Scientist: The target is an aminotransferase class I/II-fold enzyme from Bacteroidota, a family that works with pyridoxal phosphate, and the sequence may be only one domain of it. The binder is a nanobody. Numbers simply run along each chain.
Target sequence: MTTGPTTIAMMAAIEALEGDQTFIGLMVATYRRRRDLLLNKLKGLPLLKNNVPQGAFYVFPDCSAYFGKSCNNITIRSAEDLCVYLLEEAHVGTVPGEAFGEPNCFRISYATSDDKLTEGMDRIKKALDKLV
Starting nanobody: EVQLQASGGGFVQPGGSLRLSCAASGSTFGAVAMGWFRQAPGKEREFVSAINLFDPGTSYYADSVKGRFTISRDNSKNTVYLQMNSLRAEDTATYYCAPLFLDRNFRASYYWGQGTQVTVSS

In silico complex, binder last:
Amino acid sequence: MTTGPTTIAMMAAIEALEGDQTFIGLMVATYRRRRDLLLNKLKGLPLLKNNVPQGAFYVFPDCSAYFGKSCNNITIRSAEDLCVYLLEEAHVGTVPGEAFGEPNCFRISYATSDDKLTEGMDRIKKALDKLV
Amino acid sequence: EVQLQASGGGFVQPGGSLRLSCAASGSTFGAVAMGWFRQAPGKEREFVSAINLFDPGTSYYADSVKGRFTISRDNSKNTVYLQMNSLRAEDTATYYCAPLFLDRNFRASYYWGQGTQVTVSS
């Protein structure tokens, strides 16, 4: 036992004992449902491509089809620009892919309640539909 | 790296109360819940309680602790507590907190920190 990185020395996979435990099953169902809700909303945004979940709580779509489009004299030239635009116009925080070495993509989290996810995705759609 | 610190254990008489806390130093990025588990000598580790980190109205309890234990979360600190009331001798164990992670295939895993000893004895 070390006092430093005790988490490394204490790592144990609980899923073997917790198999289909009620609470794990409820958690999985919740995040599967939220993933499916997000993916369904993304069907209404055909310019976003490669909507592949990268974990249990986010997707990382390619947004490069929006590069060059404008709203109110603001032109989107990068994923960073798009994320700033979405924060300002839709009041939804997203993470630009430049932070992860993927400059054509951005990250949308679905680690939130169903209602907040629905509202956030509806606001994203309205904001993106304004870009021409 | 993350370090998990469960604290608040101690000696208590049957019927007494203790409050455990779980603080993380470092990142628990990717965790969807925080859970409490316990292990008595000679027994397997068992689930006690868990709280959803993104839906604070949702918490879970093992049948053996329902009505006696309450899990809660400090929304400002990402710190999780376990209030243990009406303690019994069979609650004696080392208590562990652990974040729950789900991968993209929804396989669950936990990462363990140090435990805190709870001893319920006359």
């Amino acid at each position: 036992m070390t006092t430093g990185p005790t988490t490394i020395a204490m790592m144990a996979a609980i899923e073997a004992l917790e198999g289909d435990q009620t609470f794990i099953g409820l958690m999985v169902a919740t995040y599967r449902r939220r993933r499916d809700l997000l993916l369904n909303k993304l069907k209404g945004l055909p310019l976003l491509k490669n909507n592949v979940p990268q974990g249990a709580f986010y997707v990382f779509p390619d947004c490069s089809a929006y590069f060059g489009k404008s709203c109110n004299n603001i032109t989107i030239r990068s994923a960073e620009d798009l994320c700033v635009y979405l924060l300002e116009e839709a009041h939804v925080g997203t993470v630009p892919g430049e932070a992860f070495g993927e400059p054509n993509c951005f990250r949308i989290s679905y680690a939130t309640s169903d209602d907040k996810l629905t509202e956030g995705m509806d606001r994203i759609k309205k904001a993106l539909d304004k870009l021409v | 790296e993350v370090q998990l610190q469960a604290s608040g254990g101690g000696f208590v008489q049957p019927g007494g109360s203790l409050r455990l806390s779980c603080a993380a130093s470092g990142s628990t990025f990717g965790a969807v819940a925080m859970g409490w588990f316990r292990q008595a000598p000679g027994k397997e580790r068992e689930f006690v309680s868990a709280i959803n980190l993104f839906d604070p109205g949702t918490s879970y309890y093992a049948d053996s602790v329902k009505g006696r234990f309450t899990i809660s979360r400090d929304n400002s600190k990402n710190t999780v507590y376990l209030q243990m009331n009406s303690l019994r001798a069979e609650d004696t164990a080392t208590y562990y907190c652990a974040p729950l992670f789900l991968d993209r295939n929804f396989r669950a895993s936990y990462y363990w920190g140090q435990g805190t000893q709870v001893t319920v004895s006359s």
Where does the nanobody sit?

Colleague: On a largely greasy patch edged with positive charge. Target helix residues Phe23, Ile24, Met27, Val28 and Tyr31 form its middle, with Arg32, Arg34 and Arg35 close by. Loops add Met10 to Ala12, Gly55 to Phe57, Arg107 and Ala111. Every structure and every binding effect we discuss is calculated; none has been measured.

Scientist: The starting design is the first baseline. What do F54L in CDR2 and S109Q and Y110V in CDR3 do together?

Colleague: This design is predicted to bind about as well as the baseline, which stays. Phe54 touches the target's Ala111; Leu54 touches Ala111 and Tyr31. Position 109 has no steady contact either way, and residue 110 makes only slight contacts before and after. The pose also shifts. One greasy side chain replacing another at 54 may explain why little changes.

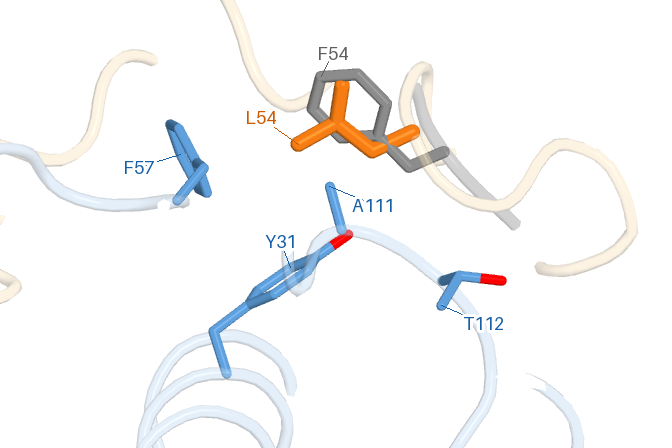
Close-up of F54L, with the old side chain in gray, the new one in orange and the target's Tyr31, Phe57, Ala111 and Thr112 in blue. Dashes in these pictures mark polar contacts in a single prediction; the description keeps to bonds found in a majority of the models.

Scientist: Next is N52E alone, in CDR2. Asn52 rests on the target's Met27. What does an acid do there?

Colleague: It is predicted to improve binding, so Glu52 joins the baseline. The residue still rests on Met27, so its own contacts don't explain the gain. Nearby, the binder's Asp55 trades its salt bridge with the target's Arg34 for one with Lys116, while its backbone hydrogen-bonds to Arg34 and its side chain meets Thr112. Perhaps a negative charge simply suits this arginine-rich surface.

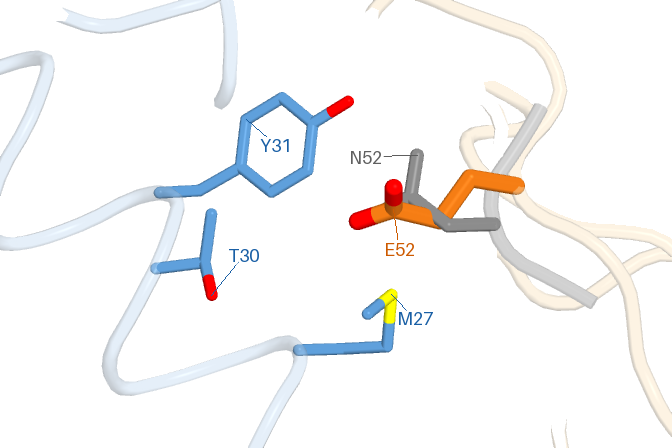
Close-up of N52E with the target's Met27, Thr30 and Tyr31.

Scientist: If Met27 is the neighbor, would a greasy residue serve better? Take E52L.

Colleague: This design is expected to be a far weaker binder, and Glu52 stays. The model finds no placement it trusts, so Leu52's contacts can't be read. Losing the charge and polarity is a plausible cause.

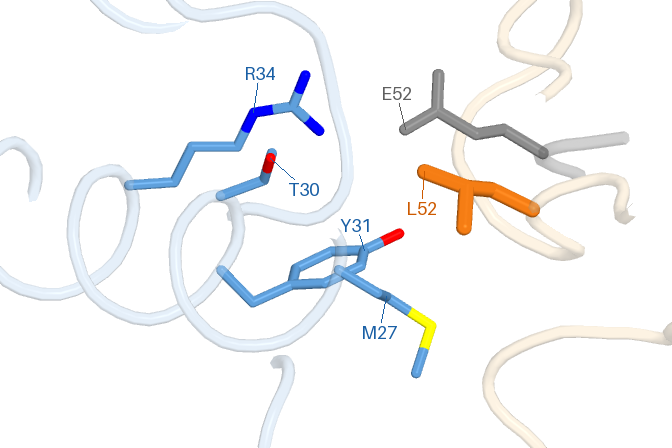
Close-up of E52L with the target's Met27, Thr30, Tyr31 and Arg34.

Scientist: Now three mutations at once: V32I in CDR1, D55F in CDR2 and L102F in CDR3.

Colleague: Together they are predicted to improve binding, and all three are carried forward. Ile32 sits on the target's Met27, where Val32 touched Tyr31 and Phe57. Phe55 gives up Asp55's salt bridge with Lys116 but keeps the backbone hydrogen bond to Arg34 and lies against Thr112 and Ser113. Phe102 keeps Met27 and Val28, loses Tyr31, and reaches Ile24 and Ala56. Larger greasy side chains probably suit this greasy surface, though the trio can't be separated.

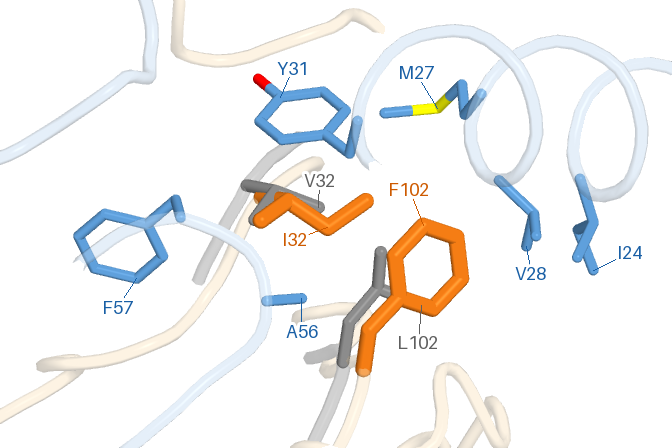
Close-up of V32I and L102F with the target's Ile24, Met27, Val28, Tyr31, Ala56 and Phe57.

Scientist: From that baseline, how do F29A and I32L in CDR1 fare with F102L in CDR3?

Colleague: The design is expected to be a weaker binder, so the baseline holds. Phe29 touches the target's Phe57, Tyr58 and Arg107; Ala29 has no steady contact. Leu32 keeps Met27 and adds Tyr31 and Phe57, while Leu102 keeps only Val28 and Ala56. The loss of a large aromatic at 29 may matter, but the three changes came together.

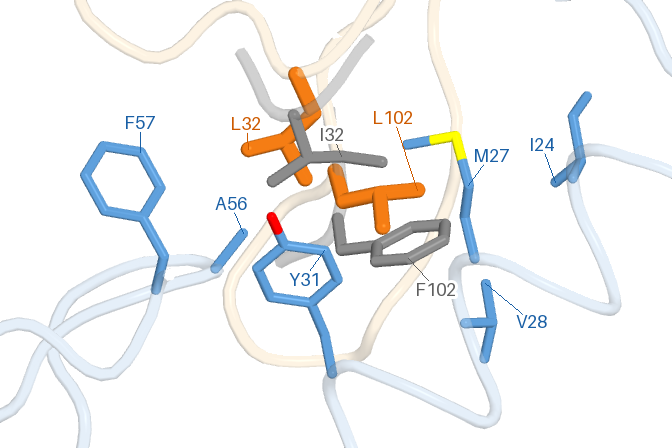
Close-up of I32L and F102L with the target's Ile24, Met27, Val28, Tyr31, Ala56 and Phe57.

Scientist: What about P56V, in CDR2? Pro56 only grazes the target's Arg34.

Colleague: Even so, P56V is predicted to impair binding badly, and Pro56 stays. No trustworthy placement emerges for the variant, and the slight contact it replaces doesn't explain so large a drop.

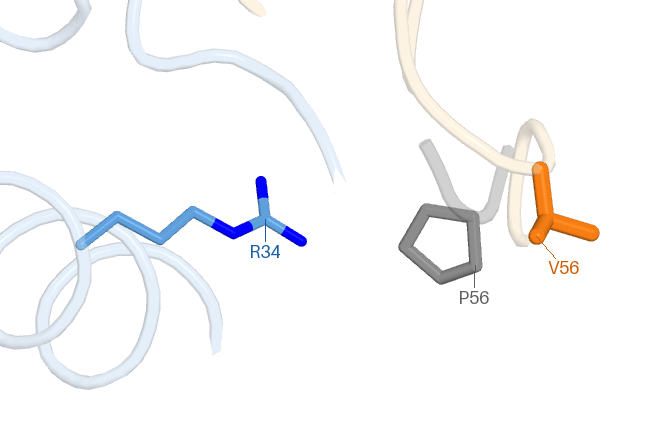
Close-up of P56V, the variant laid onto the earlier design's pose, with the target's Arg34.

Scientist: Another trio: G30E in CDR1, F55V in CDR2 and L100G in CDR3.

Colleague: That design is expected to be a far weaker binder, and none of it is kept. In the baseline, Gly30 lightly meets the target's Phe57, Phe55 covers Thr112 and Ser113, and Leu100 lightly meets Phe23, Ile24 and Met27. The variant's pose is too uncertain to read. Two of the mutations shrink greasy side chains, which may hurt, but no single one can be blamed.

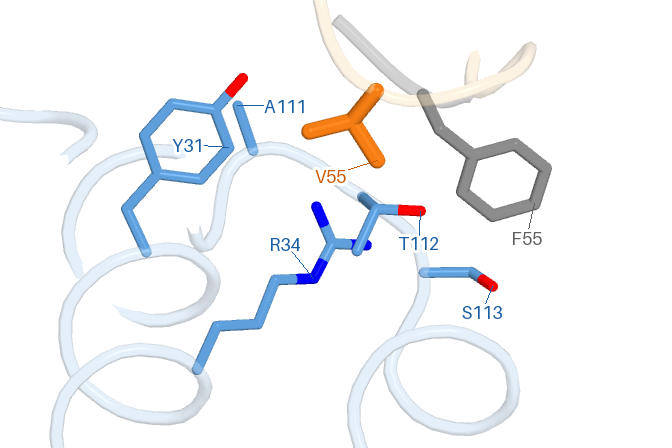
Close-up of F55V with the target's Tyr31, Arg34, Ala111, Thr112 and Ser113.

Scientist: Y111H, late in CDR3, swaps one ring for a smaller, more polar one. Does it matter?

Colleague: Hardly: binding is predicted to stay about the same, and the baseline keeps Tyr111. Tyrosine touches the target's Ile8; histidine has no steady contact. The binder's Phe29 also loses Tyr58. The Ile8 contact probably contributes little.

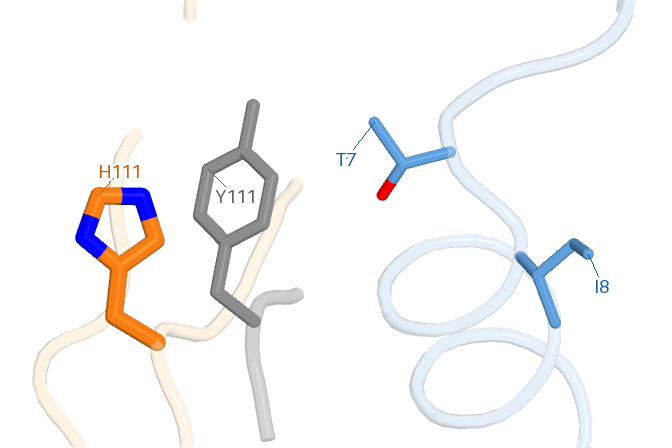
Close-up of Y111H with the target's Thr7 and Ile8.

Scientist: I32L returns, now with F102V and F106E in CDR3. Can an acid replace Phe106, which lies against the target's Val28, Tyr31, Arg32, Arg35 and Ala56?

Colleague: In this company it seems tolerated: the design is predicted to match the baseline, which remains. Glu106 forms salt bridges with Arg32 and Arg35 but loses the greasy contacts. Leu32 touches more of the target than Ile32, whereas Val102 keeps Ala56, gains Tyr31 and loses the rest. The pose shifts too. New charge pairing may offset lost greasy contact.

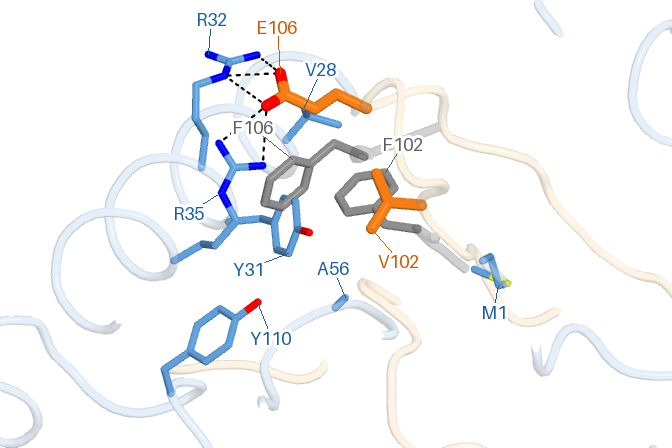
Close-up of F102V and F106E with the target's Met1, Val28, Tyr31, Arg32, Arg35, Ala56 and Tyr110.

Scientist: Then E52D and F55G in CDR2, plus Y110M in CDR3. Is a shorter acid enough at 52?

Colleague: The combination is expected to be a weaker binder, so nothing changes in the baseline. Asp52 itself looks well placed, keeping Met27 and gaining a hydrogen bond to the target's Tyr31 and a salt bridge with Arg34. Elsewhere, Gly55 merely grazes what Phe55 covered, and Met110 keeps Leu17 but loses Tyr110's hydrogen bond to Gln21. Those losses may outweigh the gains at 52.

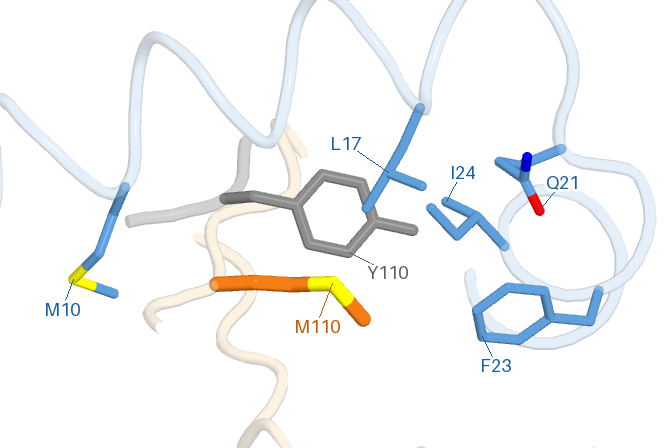
Close-up of Y110M with the target's Met10, Leu17, Gln21, Phe23 and Ile24.

Scientist: F29R in CDR1 comes with D103W and Y110L in CDR3. What happens?

Colleague: Binding is predicted to be badly impaired, and the baseline stands. Phe29 touches Phe57, Tyr58 and Arg107 on the target, Asp103 grazes Ala56, and Tyr110 has its Leu17 and Gln21 contacts. The new contacts can't be read with confidence. Arg29 would bring positive charge towards the target's Arg107, one possible problem among three changes.

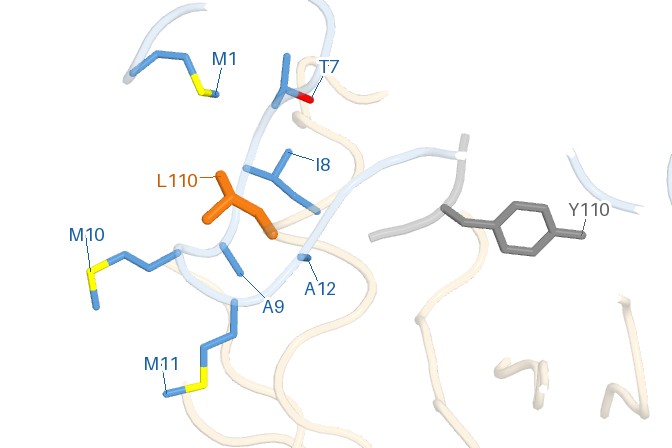
Close-up of Y110L, the variant laid onto the earlier design's pose, with the target's Met1, Thr7, Ile8, Ala9, Met10, Met11 and Ala12.

Scientist: F102L has appeared only in company. What does it do alone?

Colleague: Very little: the design is predicted to bind about as well as the baseline, which keeps Phe102. Leu102 holds the target's Val28 and Ala56 and gains Tyr31, but loses Ile24 and Met27. The binder's Leu100 picks up Ile24. Both side chains are greasy, which probably makes them near-interchangeable here.

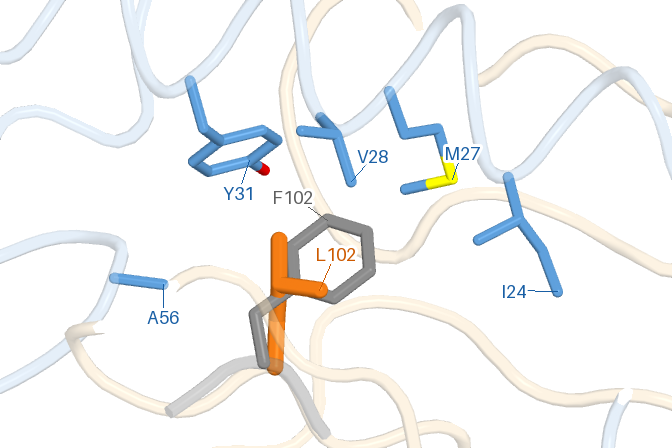
Close-up of F102L with the target's Ile24, Met27, Val28, Tyr31 and Ala56.

Scientist: And E52L again, now that Ile32, Phe55 and Phe102 surround it?

Colleague: It is again expected to be a far weaker binder, so Glu52 remains. Glu52 still rests on the target's Met27, and the model again offers no dependable pose for leucine. The greasier surroundings don't rescue it, consistent with a need for polarity or negative charge.

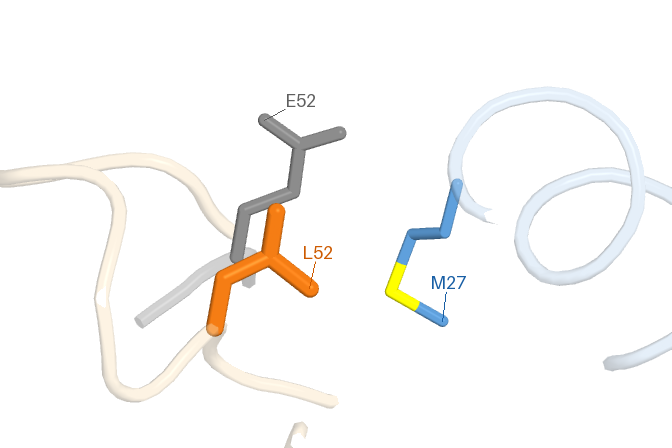
Close-up of E52L with the target's Met27.

Scientist: Consider F29W in CDR1, E52D in CDR2 and Y111F in CDR3, all conservative on paper.

Colleague: Together they are predicted to impair binding strongly, and the baseline is unchanged. Trp29 keeps the target's Arg107 but loses Phe57 and Tyr58. Asp52 keeps Met27 and gains a hydrogen bond to Tyr31, and Phe111 moves from Ile8 to Ala9. The binder's Phe55 also loses its backbone hydrogen bond to Arg34. These modest shifts don't fully explain so large a drop.

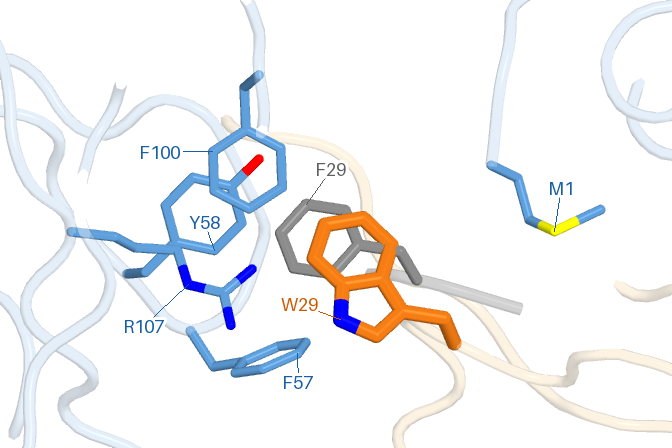
Close-up of F29W with the target's Met1, Phe57, Tyr58, Phe100 and Arg107.

Scientist: Now G30D in CDR1 with A50L and F55Y in CDR2.

Colleague: This design is expected to be a stronger binder, and all three mutations enter the baseline. Asp30 lies against the target's Phe57 and forms a salt bridge with Arg107, where Gly30 had only a slight contact. Leu50 stays on Phe23, and Tyr55 keeps all of Phe55's contacts. Phe29 loses Phe57 and Tyr58, however. The new charge pair is a likely contributor, but the three aren't separated.

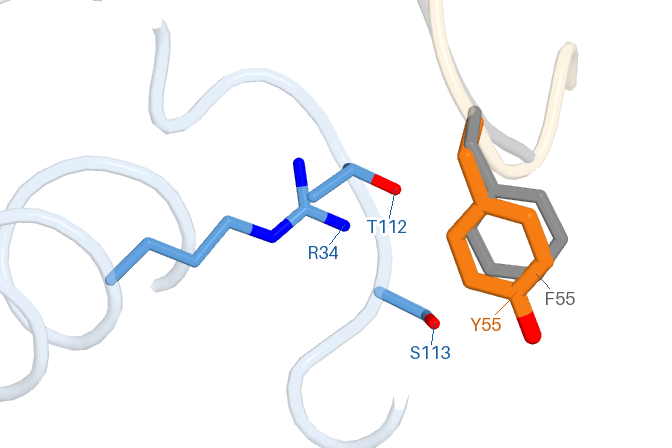
Close-up of F55Y with the target's Arg34, Thr112 and Ser113.

Scientist: So where does that leave the best design?

Colleague: That last design is the overall best, predicted to bind far better than the start, with moderate confidence in its interface. It carries G30D, V32I, A50L, N52E, D55Y and L102F.
Final nanobody: EVQLQASGGGFVQPGGSLRLSCAASGSTFDAIAMGWFRQAPGKEREFVSLIELFYPGTSYYADSVKGRFTISRDNSKNTVYLQMNSLRAEDTATYYCAPLFFDRNFRASYYWGQGTQVTVSS

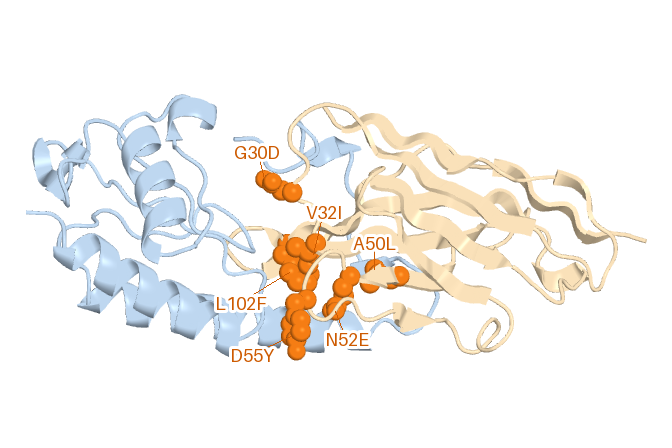
The whole final complex, with the target in pale blue, the binder in pale orange and the side chains that differ from the start as orange spheres.

Scientist: What does this target want from a binder?

Colleague: The predictions favor a greasy core with acids placed near the target's arginines. Binder positions 32, 50, 100 and 102 face Phe23, Ile24, Met27 and nearby residues, and suit greasy side chains; at 102, leucine does about as well as phenylalanine. Phe106 spans greasy and arginine neighbors, and glutamate there was tolerated in one combination.

Position 52 gives the clearest lesson: glutamate helps, and leucine fails badly both times. Aspartate appears only in weaker combinations, so its own effect is open. Asp30 pairs with Arg107, though the longer acid at 30 was tried only in a failing trio.

At 55, a large aromatic is favored; valine and glycine occur only in weaker combinations. Tyr110 is worth keeping for its contacts with Leu17 and Gln21, though valine cost little in the starting design. Position 111 tolerates histidine.

Avoid replacing Pro56 with valine, and be wary of changing Phe29: alanine, arginine and tryptophan all sit in weaker designs, though never alone.